# A minibinder for a GspE N-terminal domain

A lysine stands at the edge of a largely hydrophobic patch on the target, placing a positive charge beside methionine, valine and leucine side chains. An arginine in a loop offers another charge. The target is a type II secretion system protein GspE N-terminal domain-containing protein from Candidatus Magasanikbacteria.

Target sequence: MNMGNAADIQRRFSPGDVLLELRRLSPKLATMSSNERAIFICAQFGASPFNVKEVEVPEEVLRMVSLQVCRGIRCLPISFKDGRLTLCVADPTNQTISMVGSKLEIMIASQDDIMAAIDRLYGLMEAPTEIIG

Starting binder sequence: SNILIIMIFEEFLKQKVKETGLSPKEVFEEALEEFLEFLKNNLEGADEEVLKSIKEELEKNKDKIIKKVEEEQ

The predicted pose of the binder on its target:
């Protein structure tokens, strides 16, 4: 049962759990758009995609993963707590993601939304430093 | 700094230590070369400048990475 604010709190996933589940999923994943795929994968866990469009991420967290890596993997760092990094990813089967194992948690969103969020959040880091000064 | 890349490389180095039975320090450079090849095949859009930057960051942090891997063994 999805009670309280479950719709507002996206389920965090272990990369290993997602990879195991995807080995048993329909081969139709390759024919889906990234948004359709994110919805489909999250549904296997009783969840919905993370709303990355409106997320705010502290600059200190953004500095933990370079822009080039975010774009190359199609991921966005969301939080870092107790030695555990949470990433929003477009493709949870990515080998670079799954290799880290238990030190990493993931949220899933469409590729387009992730790439737009990367541009928004990292663009903001470059603009306002002199004003704060 | 790039904590995700460092975390991924730490796993590569641990695997190399397990395979060879050698210390992280002894296998660091070979593990680094293998890791850059892995990224070339798995980091979409990575050009040679991105890979060079990652190599430089990992070498800059070599001592810290080795210590972390030694502590986790």
């Amino acid at each position: 049962m999805n009670m309280g604010n479950a719709a507002d709190i996206q389920r965090r996933f272990s990369p290993g759990d997602v990879l195991l589940e995807l080995r048993r999923l329909s081969p139709k994943l390759a024919t889906m758009s990234s948004n359709e795929r994110a919805i489909f994968i999250c549904a296997q866990f009783g969840a919905s995609p993370f709303n990355v469009k409106e997320v705010e991420v502290p600059e200190e967290v953004l500095r933990m993963v370079s822009l080039q890596v975010c774009r190359g993997i199609r991921c966005l760092p969301i939080s870092f707590k107790d030695g555990r990094l949470t990433l929003c990813v477009a493709d949870p089967t990515n080998q670079t993601i799954s290799m880290v194992g238990s030190k990493l948690e993931i949220m899933i969103a469409s590729q387009d939304d992730i790439m737009a969020a990367i541009d928004r959040l990292y663009g903001l880091m470059e603009a306002p430093t002199e004003i704060i000064g | 700094s790039n904590i995700l890349i460092i975390m991924i490389f730490e796993e590569f180095l641990k695997q190399k230590v397990k395979e060879t039975g050698l210390s992280p320090k002894e296998v660091f450079e070979e593990a680094l070369e293998e890791f850059l090849e892995f990224l070339k095949n798995n980091l979409e859009g990575a050009d040679e400048e991105v890979l060079k930057s990652i190599k430089e960051e990992l070498e800059k942090n070599k001592d810290k990475i080795i210590k972390k891997v030694e502590e986790e063994q």

The 73-residue binder lays its first helix against the patch, while the loop after its second helix meets target Gly72, Ile73 and Arg74. All structures and outcomes here are computed predictions, with no experimental measurement behind them. Every mutation is in the binder, and each mutant is compared with the working design, the best one so far.

## 1. Phe12Met

Phe12, in the first helix, rests against target Met99. With methionine in its place, the design ranks about the same, and phenylalanine stays. Met12 reaches the same partner, which suggests that this contact needs a nonpolar side chain more than an aromatic ring.

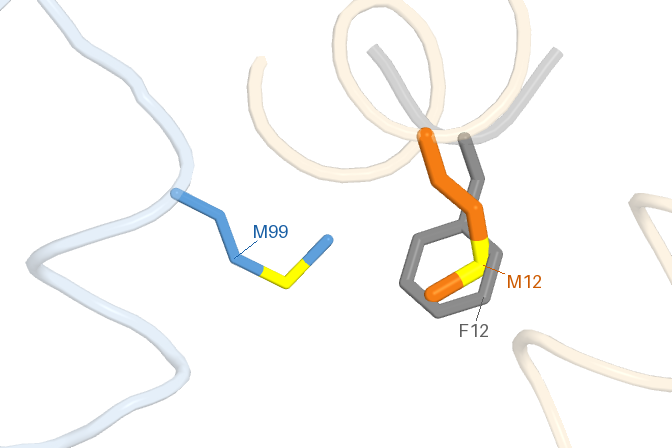
Phe12Met beside target Met99, with the old side chain in gray, the new one in orange and target residues in blue. Dashes in these pictures mark polar contacts in a single prediction; the text goes by what most predictions agree on, which may be fewer bonds.

## 2. Asn2Trp, Ile8Met and Lys68Asp

Asn2, near the N-terminus, hydrogen-bonds to target Ser66. Ile8 in the first helix covers target Thr96 and Val100, and Lys68 in the third lies near the like-charged target Lys103. This mutant ranks far worse and cannot be placed reliably on the target. Removing a charge repulsion should help in principle, so the bulky tryptophan or the loss of isoleucine's branched shape may be responsible, but the effects cannot be separated.

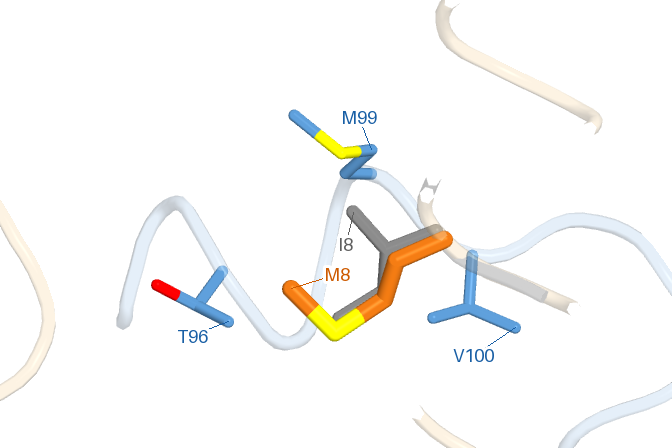
Ile8Met with target Thr96, Met99 and Val100.

## 3. Glu44Asp

Loop residue Glu44 forms a salt bridge with target Arg74 and a backbone-to-backbone hydrogen bond with target Gly72. Shortening it to aspartate makes the design rank better, and this becomes the working design. Asp44 keeps the salt bridge and lies against Gly72 without the hydrogen bond, while binder Met7 gains contact with target Leu85. A shorter, less flexible side chain may hold the same charge pair at a lower cost.

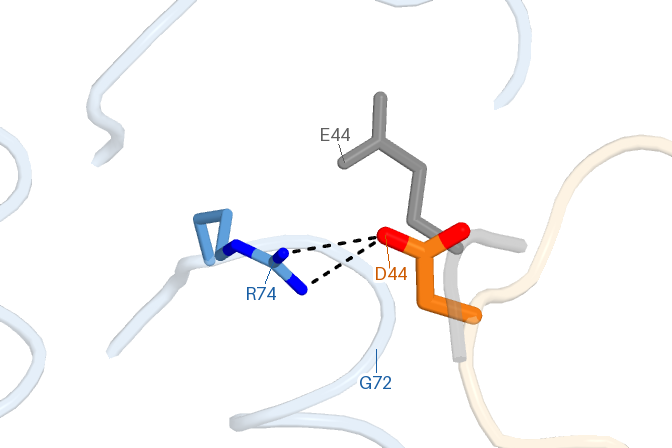
Glu44Asp with target Gly72 and Arg74.

## 4. Leu43Phe, Asp44Glu and Glu72Gln

Leu43 sits on target Gly72 and Ile73, next to Asp44 and its bridge to target Arg74. Binder Glu72, in the third helix, pairs with target Lys103. The combination ranks worse. Phe43 adds contact with target Val69 and Glu44 recovers its backbone hydrogen bond, but neutral Gln72 only grazes the lysine. Losing that salt bridge and undoing the aspartate substitution are both plausible costs, so the ring's own effect is uncertain.

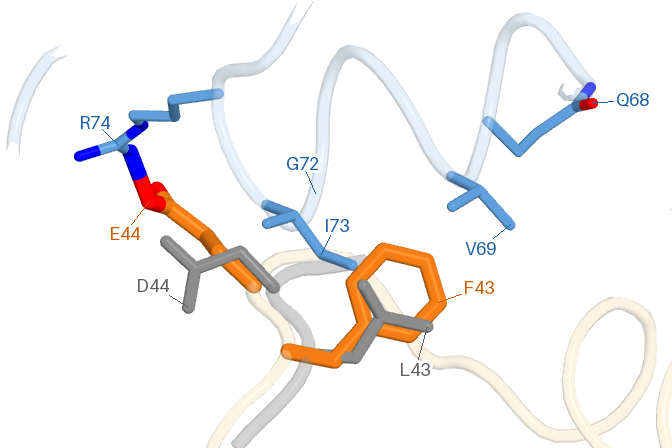
Leu43Phe and Asp44Glu with target Gln68, Val69, Gly72, Ile73 and Arg74.

## 5. Ser1Lys, Leu4Val and Lys14Arg

Ser1 brushes target Arg63 and Met64. In the first helix, Leu4 nestles among target Val65, Leu85 and Leu87, and Lys14 lies near target Lys103. The result ranks far worse. Val4 no longer reaches Leu85, Lys1 skims the target from Arg63 to Ser66, and Arg14 has no lasting partner. Binder Asn2 gains a hydrogen bond to the Ser66 backbone. An underfilled hydrophobic pocket is one likely cause, and a positive charge near Arg63 is another.

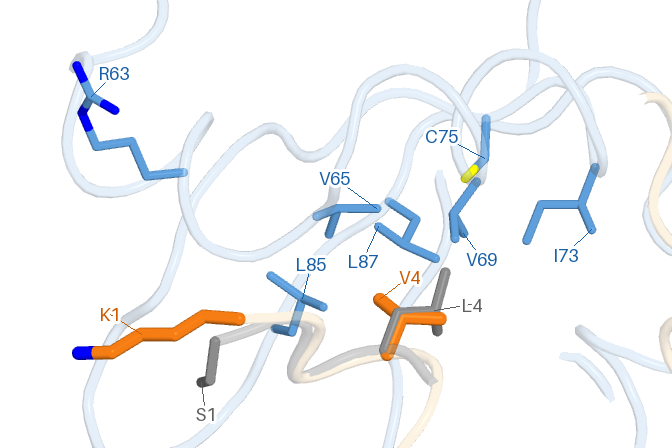
Leu4Val and Ser1Lys with target residues including Arg63, Val65, Leu85 and Leu87.

## 6. Ser1Trp

Here Ser1, in glancing contact with target Arg63 and Met64, is changed alone. Tryptophan ranks far worse. The indole makes only the same faint contacts, while binder Ile3 and Met7 both lose target Leu85. Bulk at the terminus may disturb the seating of the first helix, though the contacts do not readily explain so large a drop.

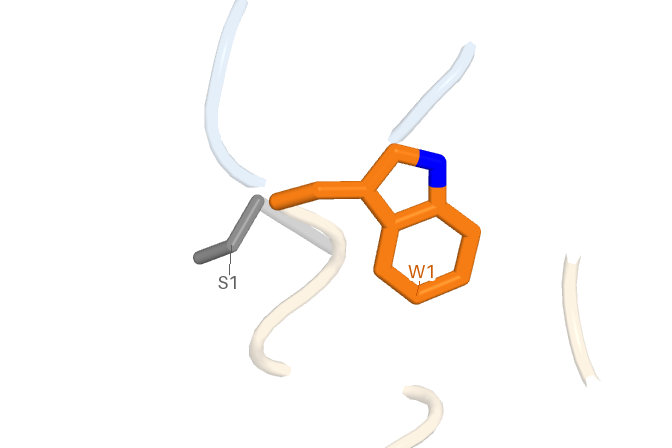
Close-up of Ser1Trp, with no target residue near enough to be drawn.

## 7. Ser1Val, Met7Gln and Val50Asn

Ser1 lies at the fringe, by target Arg63 and Met64. Met7 spans target Leu85, Val100 and Lys103, and Val50 in the third helix touches target Gln68. Together these mutations rank worse. Val1 and Asn50 keep their predecessors' contacts, but Gln7 only skims target Gly83, Leu85, Val100 and Leu104, and binder Ile3 loses Leu85. A polar amide probably suits this greasy surface poorly, although it is not tested alone.

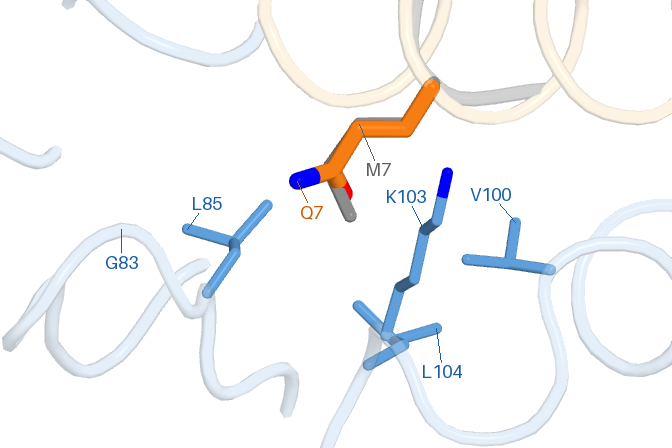
Met7Gln with target Gly83, Leu85, Val100, Lys103 and Leu104.

## 8. Leu43Tyr

Leu43 anchors its loop on target Gly72 and Ile73. The tyrosine mutant ranks worse. Tyr43 keeps Ile73 and reaches target Asn94 and Thr96, hydrogen-bonding to both, but it leaves Gly72. Its neighbor Asp44 loses both Gly72 and the salt bridge to target Arg74. The long aromatic side chain appears to shift the loop, buying new hydrogen bonds at the price of an existing charge pair.

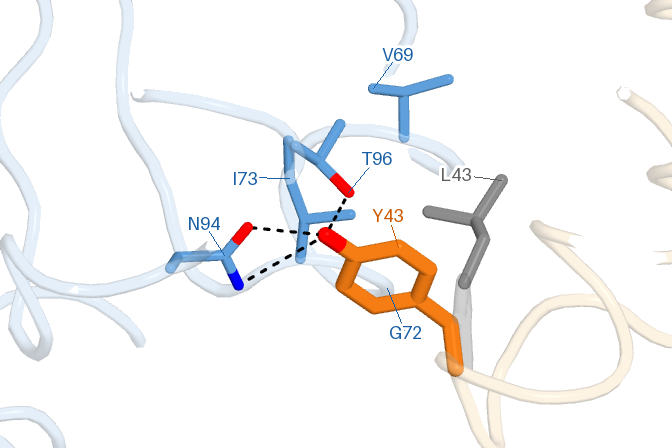
Leu43Tyr with target Val69, Gly72, Ile73, Asn94 and Thr96.

## 9. Ser1Tyr

Tyrosine replaces the terminal serine that grazes target Arg63 and Met64, and the design ranks worse. The ring finds no firmer hold. Elsewhere, binder Leu43 gains target Val69, while binder Ile3 and Glu11 lose target Leu85 and Val100, respectively. As with tryptophan, the added bulk seems to bring no useful packing, though these small shifts leave the cause unclear.

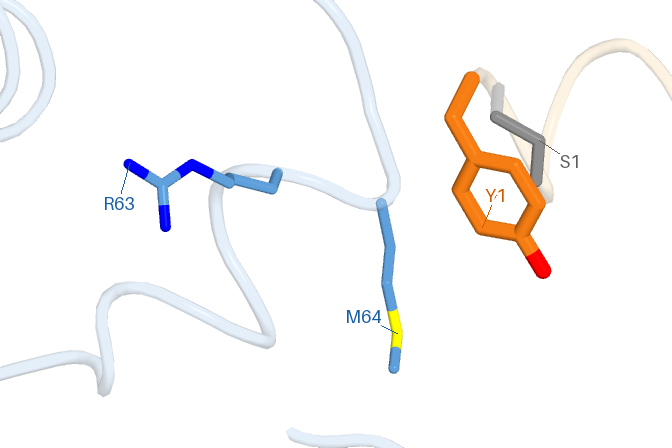
Ser1Tyr with target Arg63 and Met64.

## 10. Ile5Arg

Ile5, early in the first helix, makes a nonpolar contact with target Val69. Arginine here ranks far worse, and no dependable binding arrangement emerges. The likely difficulty is that a long, charged side chain must shed water to occupy a place where valine offers no compensating charge.

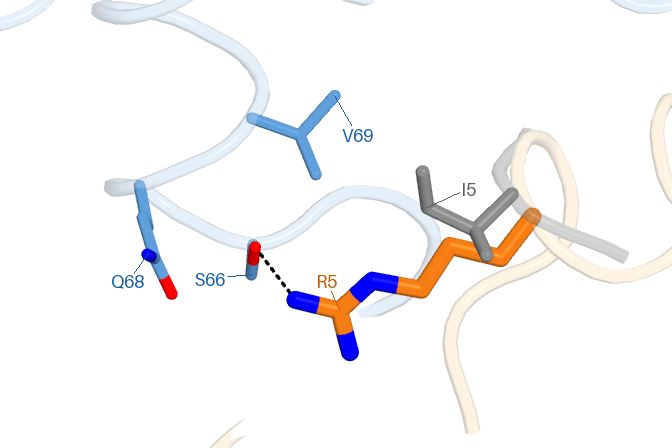
Ile5Arg with target Ser66, Gln68 and Val69.

## 11. Ile3Ala, Glu11Ile and Phe12Leu

All of these lie in the first helix. Ile3 contacts target Met64, Phe80 and Leu85, and its backbone hydrogen-bonds to that of Met64. Glu11 touches target Met99 and Val100 and pairs with target Lys103, while Phe12 rests on Met99.

The mutant ranks worse. Ala3 retains only its contacts with Met64, Ile11 only Val100, and Leu12 still meets Met99. Binder Glu72 also loses its bridge to Lys103. Reduced hydrophobic coverage and lost charge pairing could each account for the decline.

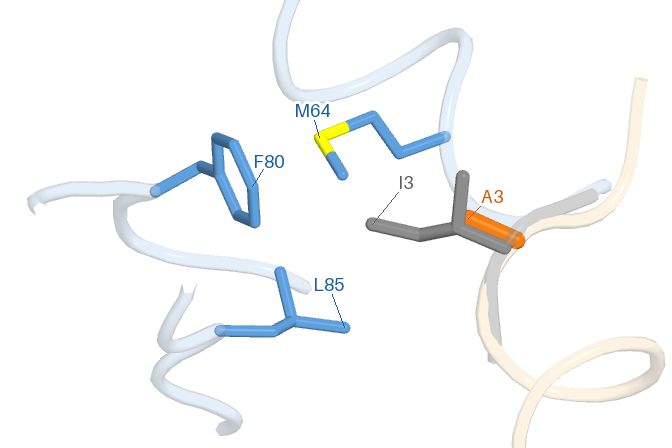
Ile3Ala with target Met64, Phe80 and Leu85.

## 12. Asn2Gly

Glycine removes the side chain of Asn2, the residue hydrogen-bonded to target Ser66. The ranking is essentially unchanged, and asparagine is retained. Gly2 makes only slight contact with target Met64, but the backbone of binder Ser1 now bonds to that of Ser66. The flexible terminus seems able to substitute one hydrogen bond for another.

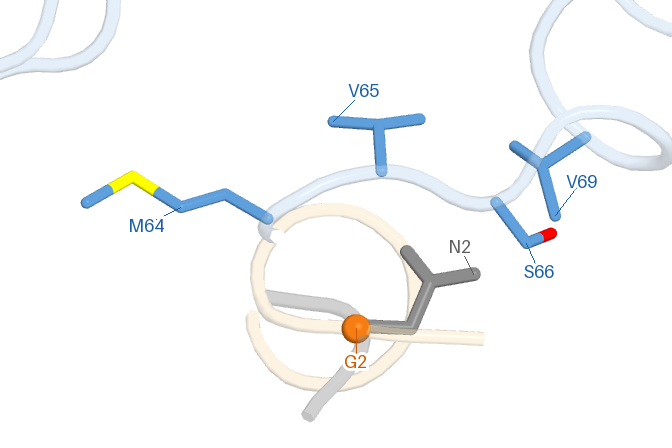
Asn2Gly with target Met64, Val65, Ser66 and Val69.

## 13. Leu4Ala

Leu4 fills the space among target Val65, Leu85 and Leu87. Cut back to alanine, it gives a design that ranks far worse and has no trustworthy docked structure. This single mutation points to Leu4 as a principal anchor: a methyl group probably leaves the pocket mostly empty. The earlier mutant containing Val4 fits the same reading.

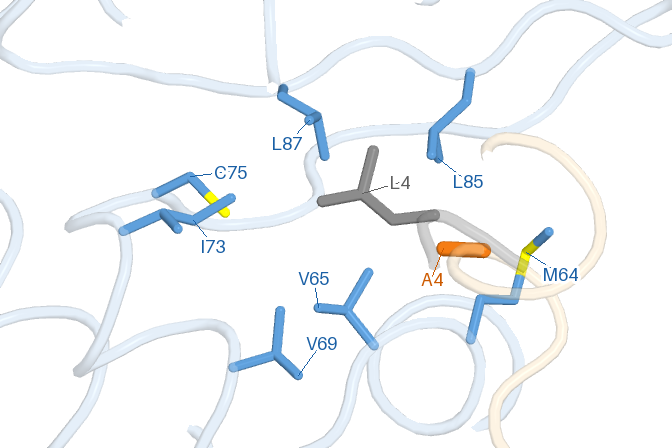
Leu4Ala with target residues including Val65, Leu85 and Leu87.

## 14. Leu43Met

Leu43, lying on target Gly72 and Ile73, is exchanged for an unbranched side chain of similar size. Methionine ranks better and is carried forward. It touches the same residues, and the first helix actually loses some contacts with target Leu85 and Val100, so the contacts do not explain the gain. A flexible chain may fit this surface more comfortably than branched leucine or an aromatic ring.

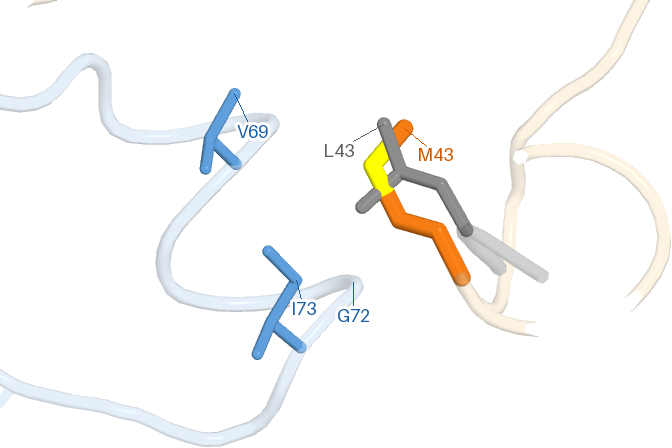
Leu43Met with target Val69, Gly72 and Ile73.

## 15. Glu57Asp

Glu57, in the third helix, has no persistent contact with the target. Aspartate ranks no better and no worse, so the working design stands. Asp57 also stays clear of the target, as expected for a conservative change outside the interface. Binder Met7 regains target Leu85, which suggests that this particular contact matters little.

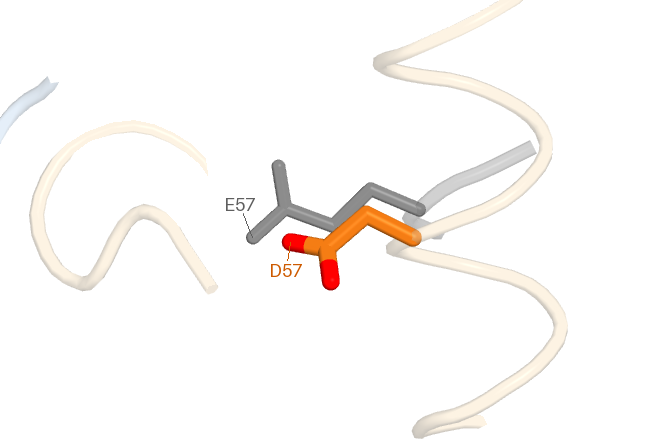
Close-up of Glu57Asp, with no target residue within drawing range.

## 16. Leu4Arg, Met7Arg and Val50Gln

Leu4 occupies the pocket of target Val65, Leu85 and Leu87, Met7 lies on target Val100 and Lys103, and Val50 lightly touches target Gln68. This set ranks far worse, leaving the binder's position undetermined. Arg4 would bury a charge among hydrocarbons, and Arg7 would bring one close to Lys103. Either could be costly, but neither is isolated.

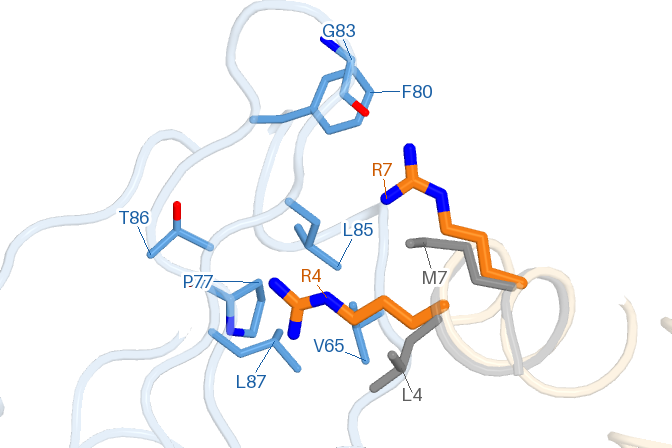
Leu4Arg and Met7Arg, with the mutant laid onto the earlier design's pose, near target residues including Val65, Phe80, Leu85 and Leu87.

## 17. Asn2Asp, Val27Ile and Gln73Leu

Asn2 hydrogen-bonds to target Ser66, whereas Val27 in the second helix and the C-terminal Gln73 have no regular target partners. The mutant ranks better, and all its mutations enter the working design. Asp2 bonds to both the side chain and backbone of Ser66 and lies against target Val65 and Val69. Ile27 and Leu73 remain off the interface, and binder Met43 loses target Ile73. A carboxylate is a good hydrogen-bond acceptor, making Asp2 a plausible contributor, but indirect effects of the other mutations cannot be excluded.

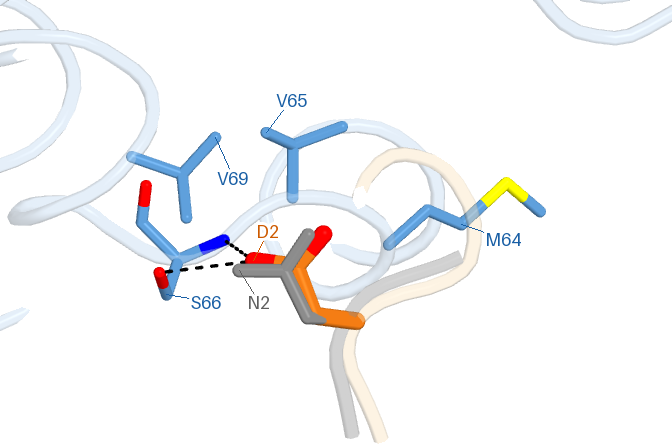
Asn2Asp with target Met64, Val65, Ser66 and Val69.

## 18. Ile3Met, Leu39Ala and Glu72Arg

Ile3 contacts target Met64 and Phe80, Leu39 in the second helix brushes target Thr96, and binder Glu72 pairs with target Lys103. These changes rank worse. Met3 preserves the isoleucine's contacts, including the backbone hydrogen bond, while Ala39 falls away from the target. Arg72 now presses against Lys103. Turning attraction into repulsion is the most evident liability, consistent with the earlier mutant containing Gln72, though position 72 is never changed alone.

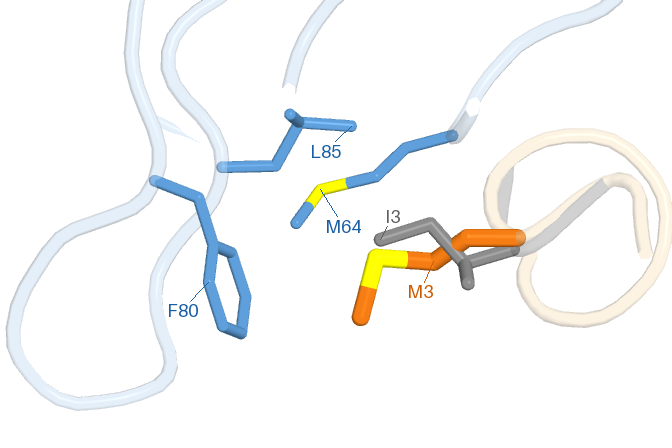
Ile3Met with target Met64, Phe80 and Leu85.

## The resulting design

The best design is mutant 17, which carries Asn2Asp, Val27Ile, Leu43Met, Glu44Asp and Gln73Leu. It ranks far better than the starting binder, and its interface is predicted with confidence.

Final binder sequence: SDILIIMIFEEFLKQKVKETGLSPKEIFEEALEEFLEFLKNNMDGADEEVLKSIKEELEKNKDKIIKKVEEEL

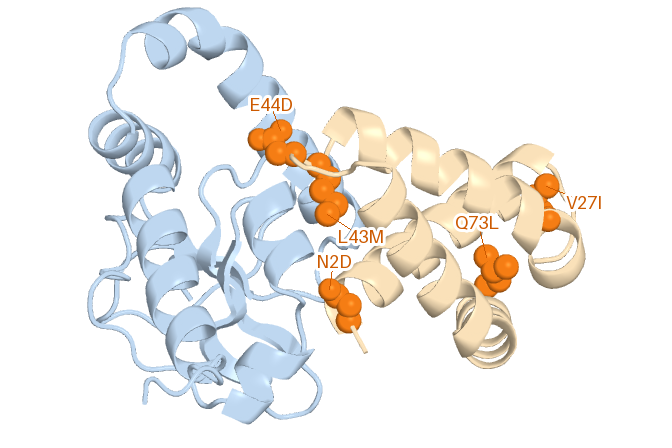
The whole final complex, with the target in pale blue, the binder in pale orange and side chains that differ from the start as orange spheres.

## What this target wants

The predictions favor a hydrophobic face on the binder's first helix. Leu4 is the clearest anchor, finally lodged against target Val65, Leu87 and Leu104. Around it, Ile3 covers target Met64 and Phe80, Met7 and Ile8 meet target Val100, and either phenylalanine or methionine at position 12 serves target Met99. Position 5 fares far better with isoleucine than with arginine.

In the binder's loop, the predictions prefer flexible Met43 over target Val69 and Gly72, followed by the short acid Asp44 facing target Arg74. Acids also appear well placed at binder positions 11 and 72, opposite target Lys103, and at position 2, beside target Ser66, although this evidence comes from combined mutations.

The changes to avoid, on the same computed evidence, are a smaller side chain at position 4, charged or polar groups on the hydrophobic face, added positive charge near target Lys103, and aromatic bulk at binder position 1 or 43.